Student: The target is an EthD domain-containing protein, with this sequence: MIKVFGYLKRKPGLSAQEFADYYESNHVPLVLSKAFTPTVYKRNYLQRGDAFNVEGDEIGFDCMTELVFADRDELLAWLSSLGGDEIARDEENFIDRAATRAYVVDERTTAG

The starting antibody Fv is: VH: EVTLKESGPALVKPTQTLTLTCTFSGFPDLKSARYLGWIRQPPGKALEWLANIEWDDNIIYNPSLKNRLTISKDTSKNQVVLTMTNMDPVDTATYYCARVISNIITVWGQGTMVTVSS VL: DIQMTQSPSSLSASVGDRVTITCLASEDIDKFLAWYQQKPGKAPKLLIYAADGLRSGVPSRFSGSGSGTDYTLTISSLQPEDFATYYCQQLYEPPLTFGGGTKVEIK

Backbone model:
């Protein structure tokens, strides 16, 4: 299993709601029309201002997209399916692409 | 790790049907065990794509060969079988089984040489 | 059908040389292109996916570039183990055609 986090900043001029609505209603269906569904494909939108947040300086993203694949070969194939111009153009509708970051992570879990 | 091994006859006579078996193992989960394809390479020549099984179990064939190719699976034996009818000397090639995800060939088998002659 | 014209068909180079191999697609393939390396008597192996994505474990001296119809594989400093035949393959639409290959030989 391989886990990846994508950190997406919304396009300047969009509200957080507009960003989330576009991602869920337009971009996710487009992605899944071009590529297989990962083992996990979750969008985690920050609930800014929540009383339990520890917020100080401006945070550099609005959504943490969580992906899990069976292995690295599935990840590379998924990325390849999304490398065309149509995906890139759609990202420009709601994402600040220059601010996007993505990381493969080493997940450590405490058993419950 | 994914392991793929081709098996079948080394020699086939013209007009006969070729049957090649790909035995696979080491897939990370059961869903991944269906992302397979076939490629061939005539001696000293370029690679030629034959067929892929897609993530939705659809099979896509090379249009120039689709009337001659059939893929079937035997999940009880971890095998995929390629059948190619009406063999001709021009079909002499090394045949490769492969792991193919979204058309990308990520793992190749060692290949099996098939000669078509009288 | 999309034809892939790979050039040169062969080249001679010395260890340490920069090597460039090109593939020209007969129509726009939108970066749906892979590069494979094949050593004599062996199966090919994947080097590059999505025109410029380096597969994990492939040395960083290999790089891919291009868009539209024009694509390039570059080996920045040729090593003894890099003498092989290289193939591109378009992944845009069936039939998933390969280039004719480029044989890289020692000078």
């Amino acid at each position: 299993m391989i886990k990846v986090f994508g950190y997406l900043k919304r396009k300047p001029g969009l509200s957080a709601q507009e960003f989330a609505d576009y991602y869920e209603s337009n971009h996710v269906p487009l992605v899944l029309s071009k590529a297989f569904t990962p083992t996990v494909y979750k969008r985690n939108y920050l609930q800014r201002g929540d009383a339990f947040n520890v917020e100080g300086d401006e945070i550099g993203f609005d959504c943490m997209t969580e992906l899990v694949f069976a292995d690295r070969d599935e990840l590379l194939a998924w990325l390849s399916s999304l490398g065309g111009d149509e995906i890139a153009r759609d990202e420009e509708n709601f994402i600040d692409r220059a601010a996007t970051r993505a990381y493969v992570v080493d997940e450590r879990t405490t058993a419950g | 790790e994914v392991t793929l091994k081709e098996s079948g006859p080394a020699l086939v006579k013209p007009t006969q049907t070729l049957t090649l078996t790909c035995t696979f193992s080491g897939f990370p989960d059961l869903k991944s065990a269906r992302y397979l394809g076939w490629i061939r390479q005539p001696p000293g020549k370029a690679l030629e794509w034959l067929a892929n099984i897609e993530w939705d179990d659809n099979i896509i064939y090379n249009p120039s060969l689709k009337n001659r190719l059939t893929i079937s699976k035997d999940t009880s034996k971890n095998q995929v079988v390629l059948t190619m009818t009406n063999m001709d000397p021009v079909d002499t090639a090394t045949y490769y089984c492969a792991r193919v995800i979204s058309n990308i060939i990520t793992v190749w088998g060692q290949g099996t040489m098939v000669t078509v002659s009288s | 059908d999309i034809q892939m014209t790979q050039s040169p068909s062969s080249l001679s180079a010395s260890v340490g040389d920069r090597v460039t191999i090109t593939c020209l697609a007969s129509e726009d393939i939108d970066k749906f292109l892979a590069w494979y390396q094949q050593k004599p008597g062996k199966a090919p192996k994947l080097l590059i996916y999505a025109a410029d994505g380096l597969r994990s474990g492939v040395p960083s001296r290999f790089s891919g570039s291009g868009s539209g119809t024009d694509y390039t594989l570059t080996i920045s400093s040729l090593q003894p183990e890099d003498f092989a035949t290289y193939y591109c393959q378009q992944l845009y639409e069936p039939p998933l055609t390969f280039g004719g290959g480029t044989k890289v030989e020692i000078k």

All structures and binding outcomes here come from prediction, not measurement.

With each chain numbered sequentially, H: and L: marking the heavy and light chains, and target residues unprefixed, how does H:I101→H look for binding?

Tutor: Poor; predicted binding deteriorates sharply. In CDR-H3, H:I101 rests against F36, D73, E74 and A77. With histidine, the antibody cannot be placed reliably, which suggests that a polar ring suits this partly nonpolar patch badly.

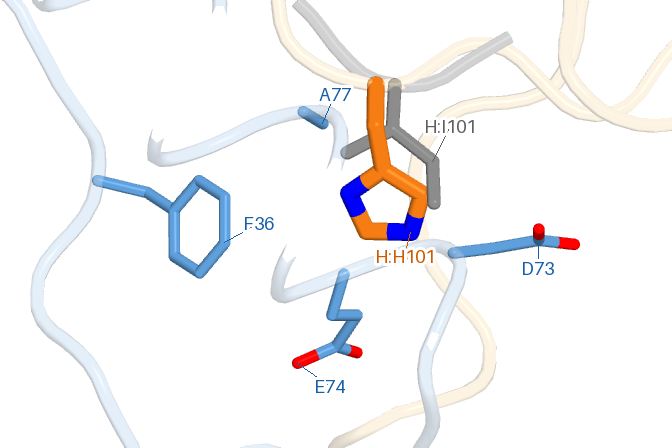
H:I101→H, with the old side chain gray, the new one orange, and target residues F36, D73, E74 and A77 blue. In every panel, a dashed line is a polar contact in that particular model; some don't hold up in repeat predictions, and the text doesn't count them.

Student: Is binding preserved in the H:I101→K/L:A50→T variant?

Tutor: No, it's predicted to fall steeply. Lysine puts a charge in that same patch, while threonine enlarges a CDR-L2 residue lying against S80. No dependable complex emerges, and either substitution could be responsible.

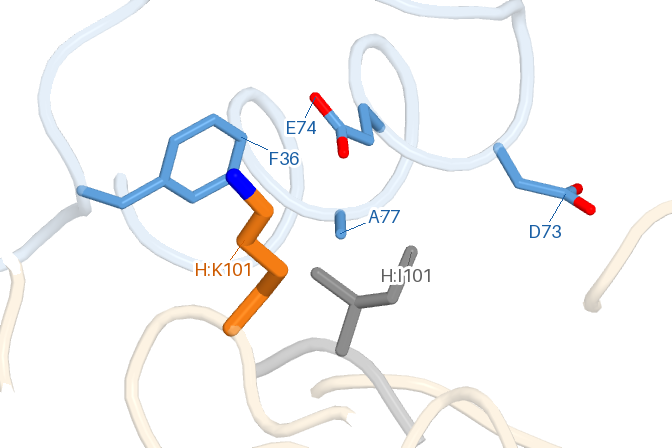
H:I101→K beside target residues F36, D73, E74 and A77.

Student: Is H:R99→G/H:S102→D/L:F32→M worse at binding than the running best?

Tutor: Yes, far worse in the prediction. Glycine cannot make H:R99's salt bridges to D71 and D73. The others alter H:S102's hydrogen bond to S81 and L:F32's packing there. The new arrangement is uncertain, but removing positive charge and adding negative charge plausibly hurts on an acidic surface.

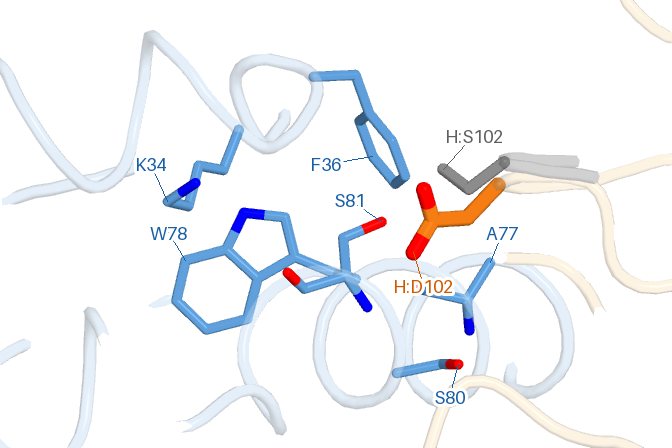
H:S102→D, overlaid on the earlier pose, near target residues A77, S80 and S81.

Student: How does H:S102→I/H:I104→P look?

Tutor: Poor, with much weaker binding expected. Isoleucine lacks the hydroxyl that bonds to S81, and proline replaces a side chain nestled against L76 and A77. Proline may also distort CDR-H3, though there is no trustworthy structure to check.

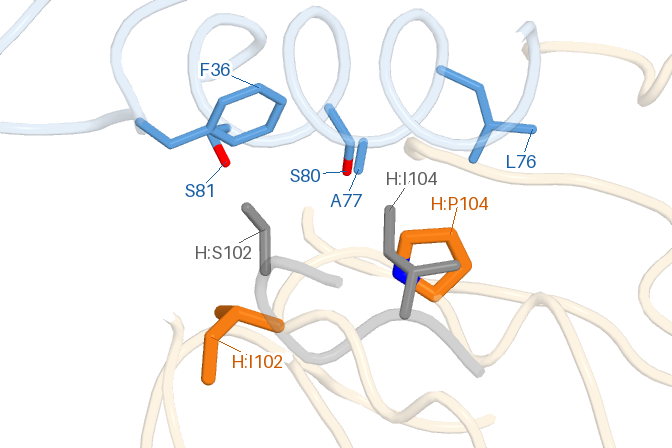
H:S102→I/H:I104→P, overlaid on the earlier pose, near target residues L76, A77 and S81.

Student: Does L:P95→V preserve binding?

Tutor: Predicted binding is preserved and improved, so this becomes the running best. Neither residue at this CDR-L3 position keeps a steady contact with the target. Elsewhere, H:P28 leaves D71 and H:S32 loses its hydrogen bond to E74. The contacts don't explain the gain.

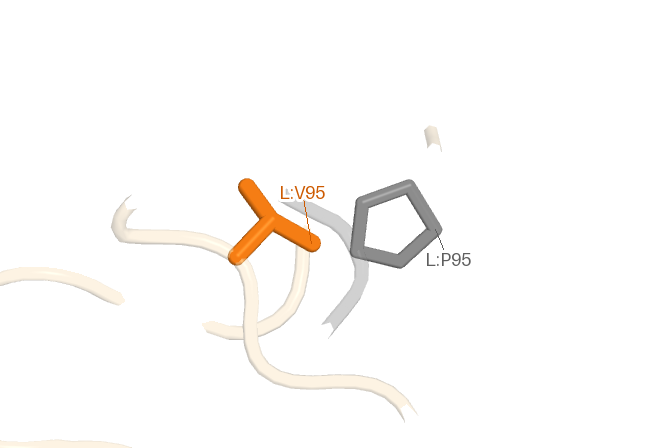
L:P95→V, with no target residue close enough to draw.

Student: Is H:I101→K/H:I104→M worse than that running best?

Tutor: Yes, computed binding is far worse. H:I101 now sits against D73, E74 and A77, and H:I104 against L76, A77 and S80. Longer, flexible replacements yield no convincing complex. Perhaps compact, branched side chains fit this helical surface better.

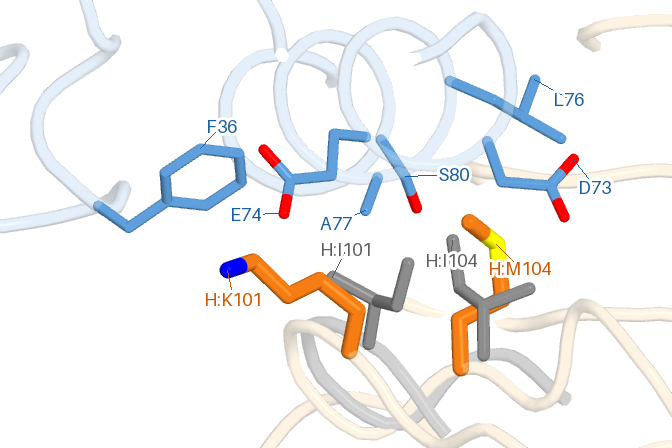
H:I101→K/H:I104→M facing target residues D73, E74, L76, A77 and S80.

Student: What is the outlook for H:P28→E/H:R99→S/H:I104→G?

Tutor: Poor; modelled binding drops greatly. Glutamate replaces a CDR-H1 proline touching A70, serine cannot form the salt bridges to D71 and D73, and glycine removes the side chain covering L76, A77 and S80. Each could hurt, and the antibody's placement is unresolved.

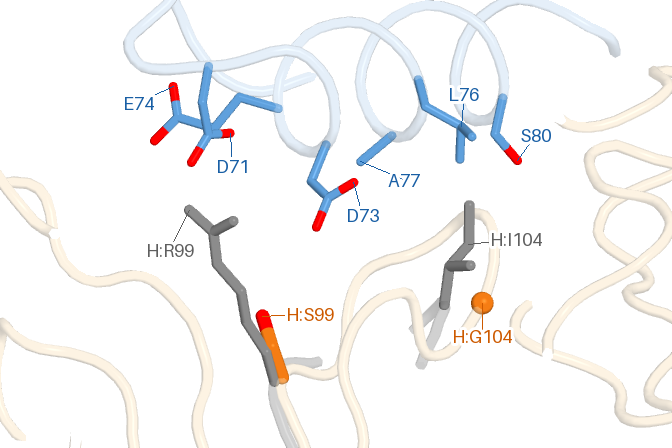
H:R99→S/H:I104→G, overlaid on the earlier pose, near target residues D71, D73, L76 and A77.

Student: Is binding preserved with L:D30→G/L:L91→W?

Tutor: No, a large reduction is predicted. In CDR-L1, L:D30 touches G84 and hydrogen-bonds to D85's backbone, despite their like charges. In CDR-L3, L:L91 only grazes S80. Glycine may forfeit a useful bond, or tryptophan may crowd the interface; no reliable structure settles it.

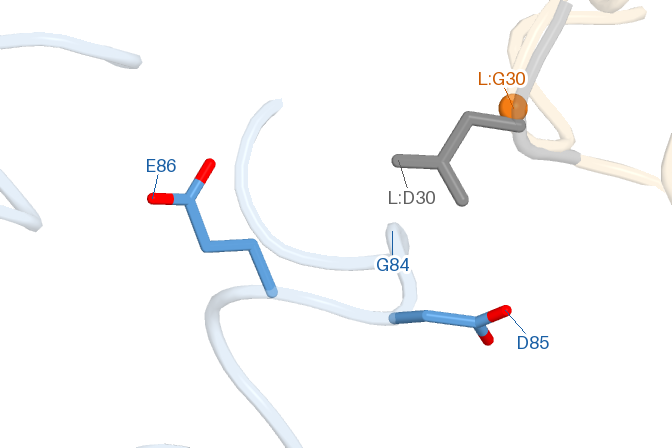
L:D30→G, overlaid on the earlier pose, near target residues G84, D85 and E86.

Student: Is H:P28→L/H:R34→H/L:F32→Y worse than the running best?

Tutor: No, it is predicted to bind better, and all three substitutions carry forward. In CDR-H1, H:R34 has no consistent contact, whereas histidine lies against F36 and E74 and hydrogen-bonds to E74. L:Y32 keeps phenylalanine's packing against S81 and G84, adding a hydrogen bond to S81's backbone. H:L28 merely brushes M1 and A70, loosening proline's contact with A70. The new bonds may help, but this trial cannot divide the credit.

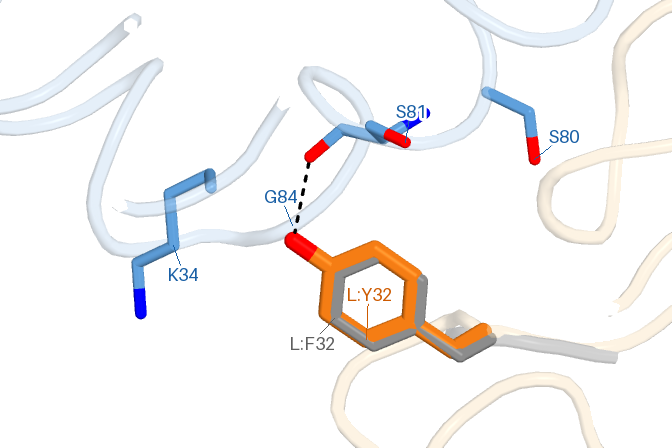
L:F32→Y beside target residues K34, S80, S81 and G84.

Student: How does H:S102→G/H:T106→V look?

Tutor: Promising: predicted binding improves, making this the running best. Glycine gives up serine's contact with A77 and hydrogen bond to S81, which it now scarcely reaches. Valine rests on D73 just as threonine does. The contacts offer no clear reason, though glycine might let CDR-H3 settle more comfortably.

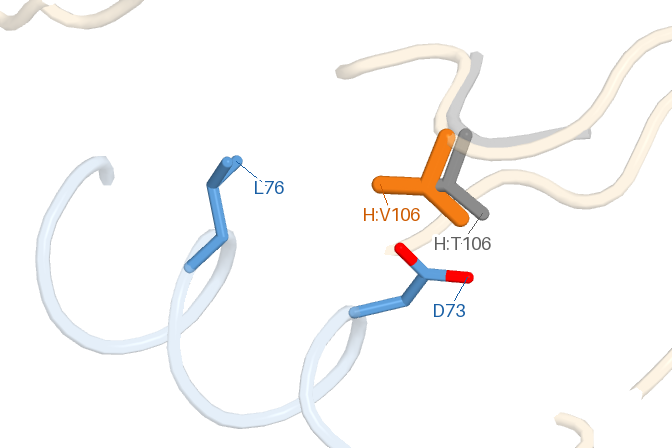
H:T106→V beside target residues D73 and L76.

Student: Is binding preserved with H:I101→L?

Tutor: No, it's reduced in the prediction. Leucine keeps E74 and A77 but trades F36 for D73, and H:H34 loses its contacts with F36 and E74, including the hydrogen bond. Being hydrophobic is apparently insufficient here: isoleucine's branching may also help position the histidine.

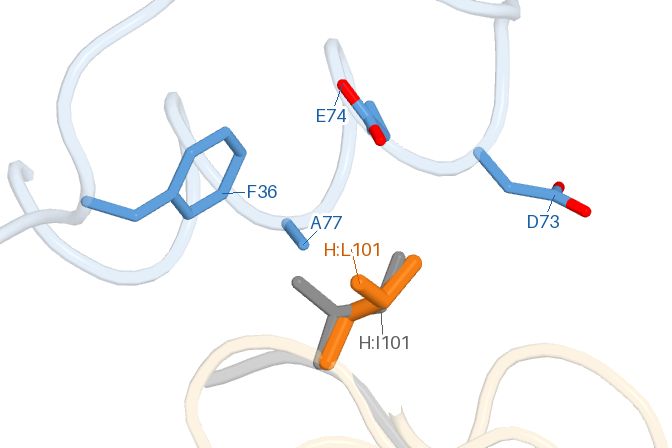
H:I101→L among target residues F36, D73, E74 and A77.

Student: Is H:V107→E worse than the running best?

Tutor: Yes, expected binding is far worse. This CDR-H3 valine only skims D73, while glutamate brings a negative charge close to that aspartate. Repulsion is a likely contributor.

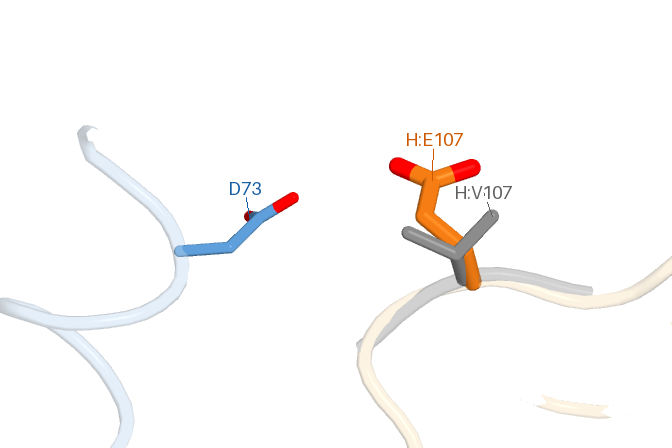
H:V107→E beside target residue D73.

Student: How does L:K31→H/L:Y49→K look?

Tutor: Poor; computed binding deteriorates severely. In CDR-L1, L:K31 forms a salt bridge with D85, which a mostly neutral histidine would struggle to keep. Framework residue L:Y49 covers L76, L79 and S80, a largely nonpolar patch probably ill suited to lysine. The variant has no dependable placement, and the two effects aren't separated.

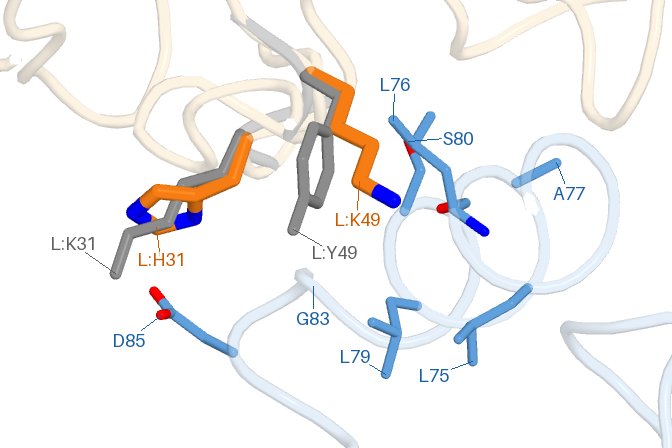
L:K31→H/L:Y49→K, overlaid on the earlier pose, near target residues L76, L79, S80 and D85.

Student: Does H:V107→L/L:Y49→I preserve binding?

Tutor: No, it's predicted to be much reduced. H:L107 loses valine's faint contact with D73. L:I49 keeps L76 and S80 but misses L79, and L:L46 also comes away from L76. Poorer coverage of the helix may matter, though neither substitution is tested alone.

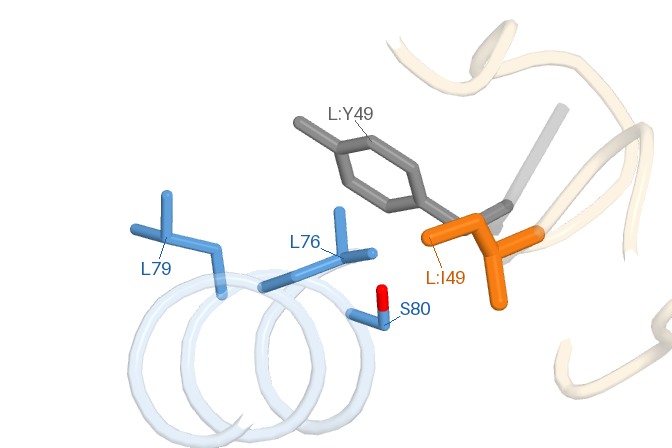
L:Y49→I beside target residues L76, L79 and S80.

Student: Is the reversal H:G102→S worse than the running best?

Tutor: Yes, modelled binding is worse. Serine turns glycine's glancing contact with S81 back into a hydrogen bond, yet this single substitution shows that glycine is preferred. Backbone freedom or small size may be worth more than the bond.

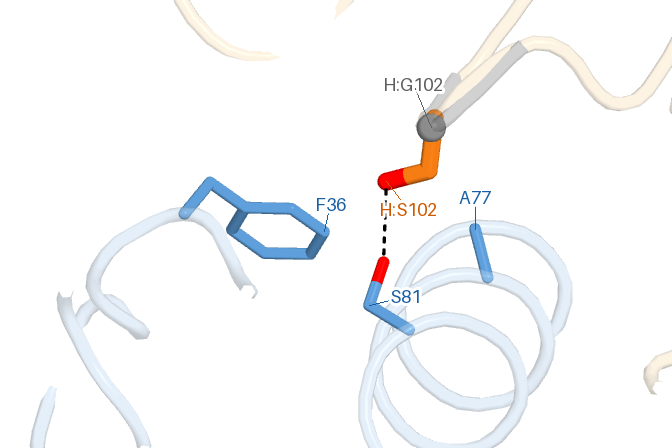
H:G102→S near target residues F36, A77 and S81.

Student: How does the reversal H:H34→R look?

Tutor: Poor; predicted binding weakens. Arginine still touches F36, and forms a salt bridge with E74 in place of histidine's packing and hydrogen bond. Histidine therefore contributes in its own right, perhaps because its compact ring fits better.

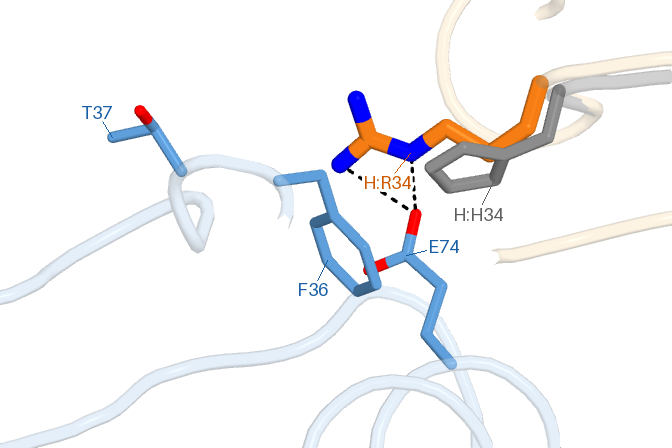
H:H34→R near target residues F36, T37 and E74.

Student: Is binding preserved with L:Y49→F?

Tutor: Yes, essentially preserved in the prediction, and the running best stays unchanged. Phenylalanine keeps L76 and S80 and loses L79, while H:I104 gains contact with S80. The hydroxyl seems dispensable, and losing L79 alone probably doesn't explain the earlier L:I49 variant's result.

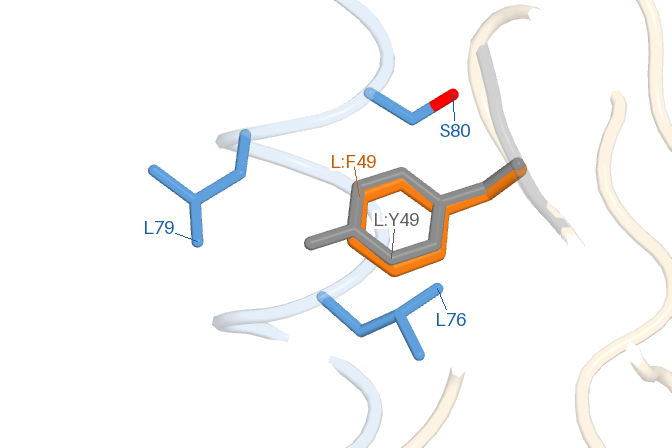
L:Y49→F beside target residues L76, L79 and S80.

Student: Which design is best overall?

Tutor: The one carrying H:P28→L/H:R34→H/H:S102→G/H:T106→V/L:F32→Y/L:P95→V. It is predicted to bind far better than the start, with a confidently modelled interface. Its sequence is: VH: EVTLKESGPALVKPTQTLTLTCTFSGFLDLKSAHYLGWIRQPPGKALEWLANIEWDDNIIYNPSLKNRLTISKDTSKNQVVLTMTNMDPVDTATYYCARVIGNIIVVWGQGTMVTVSS VL: DIQMTQSPSSLSASVGDRVTITCLASEDIDKYLAWYQQKPGKAPKLLIYAADGLRSGVPSRFSGSGSGTDYTLTISSLQPEDFATYYCQQLYEPVLTFGGGTKVEIK

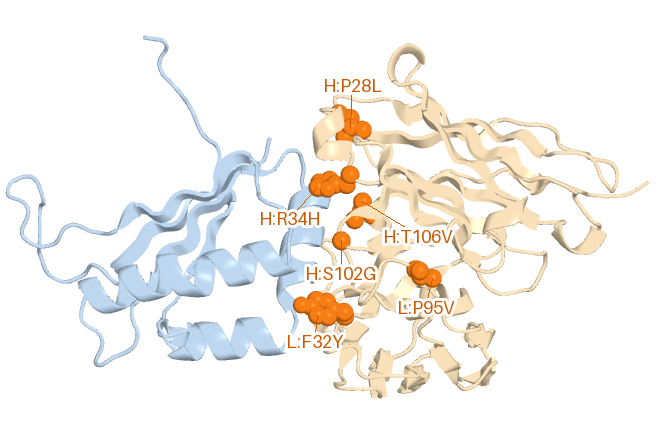
The final complex, with the target pale blue, the binder pale orange, and side chains that differ from the start as orange spheres.

Student: What does this target want from a binder?

Tutor: The predictions favor closely fitted nonpolar side chains along its helical face: isoleucine at H:101 against F36, E74 and A77, H:I104 against A77, and an aromatic ring at L:49 over L76 and S80, supported by L:L46 and L:A50. They prefer histidine to arginine at H:34, and glycine to serine at H:102.

Around that core, the favored design meets acids with positive charges: H:R99 with D71 and D73, L:R55 with D73, and L:K31 with D85. L:Y32 and L:D30 bond to the target's backbone. None of these is tested singly, so their individual importance is less certain.

The predictions argue against replacing H:I101, even with leucine, against negative charge near D73, and against combinations that strip away salt bridges or helix packing. An extra hydrogen bond or salt bridge does not by itself ensure better predicted binding.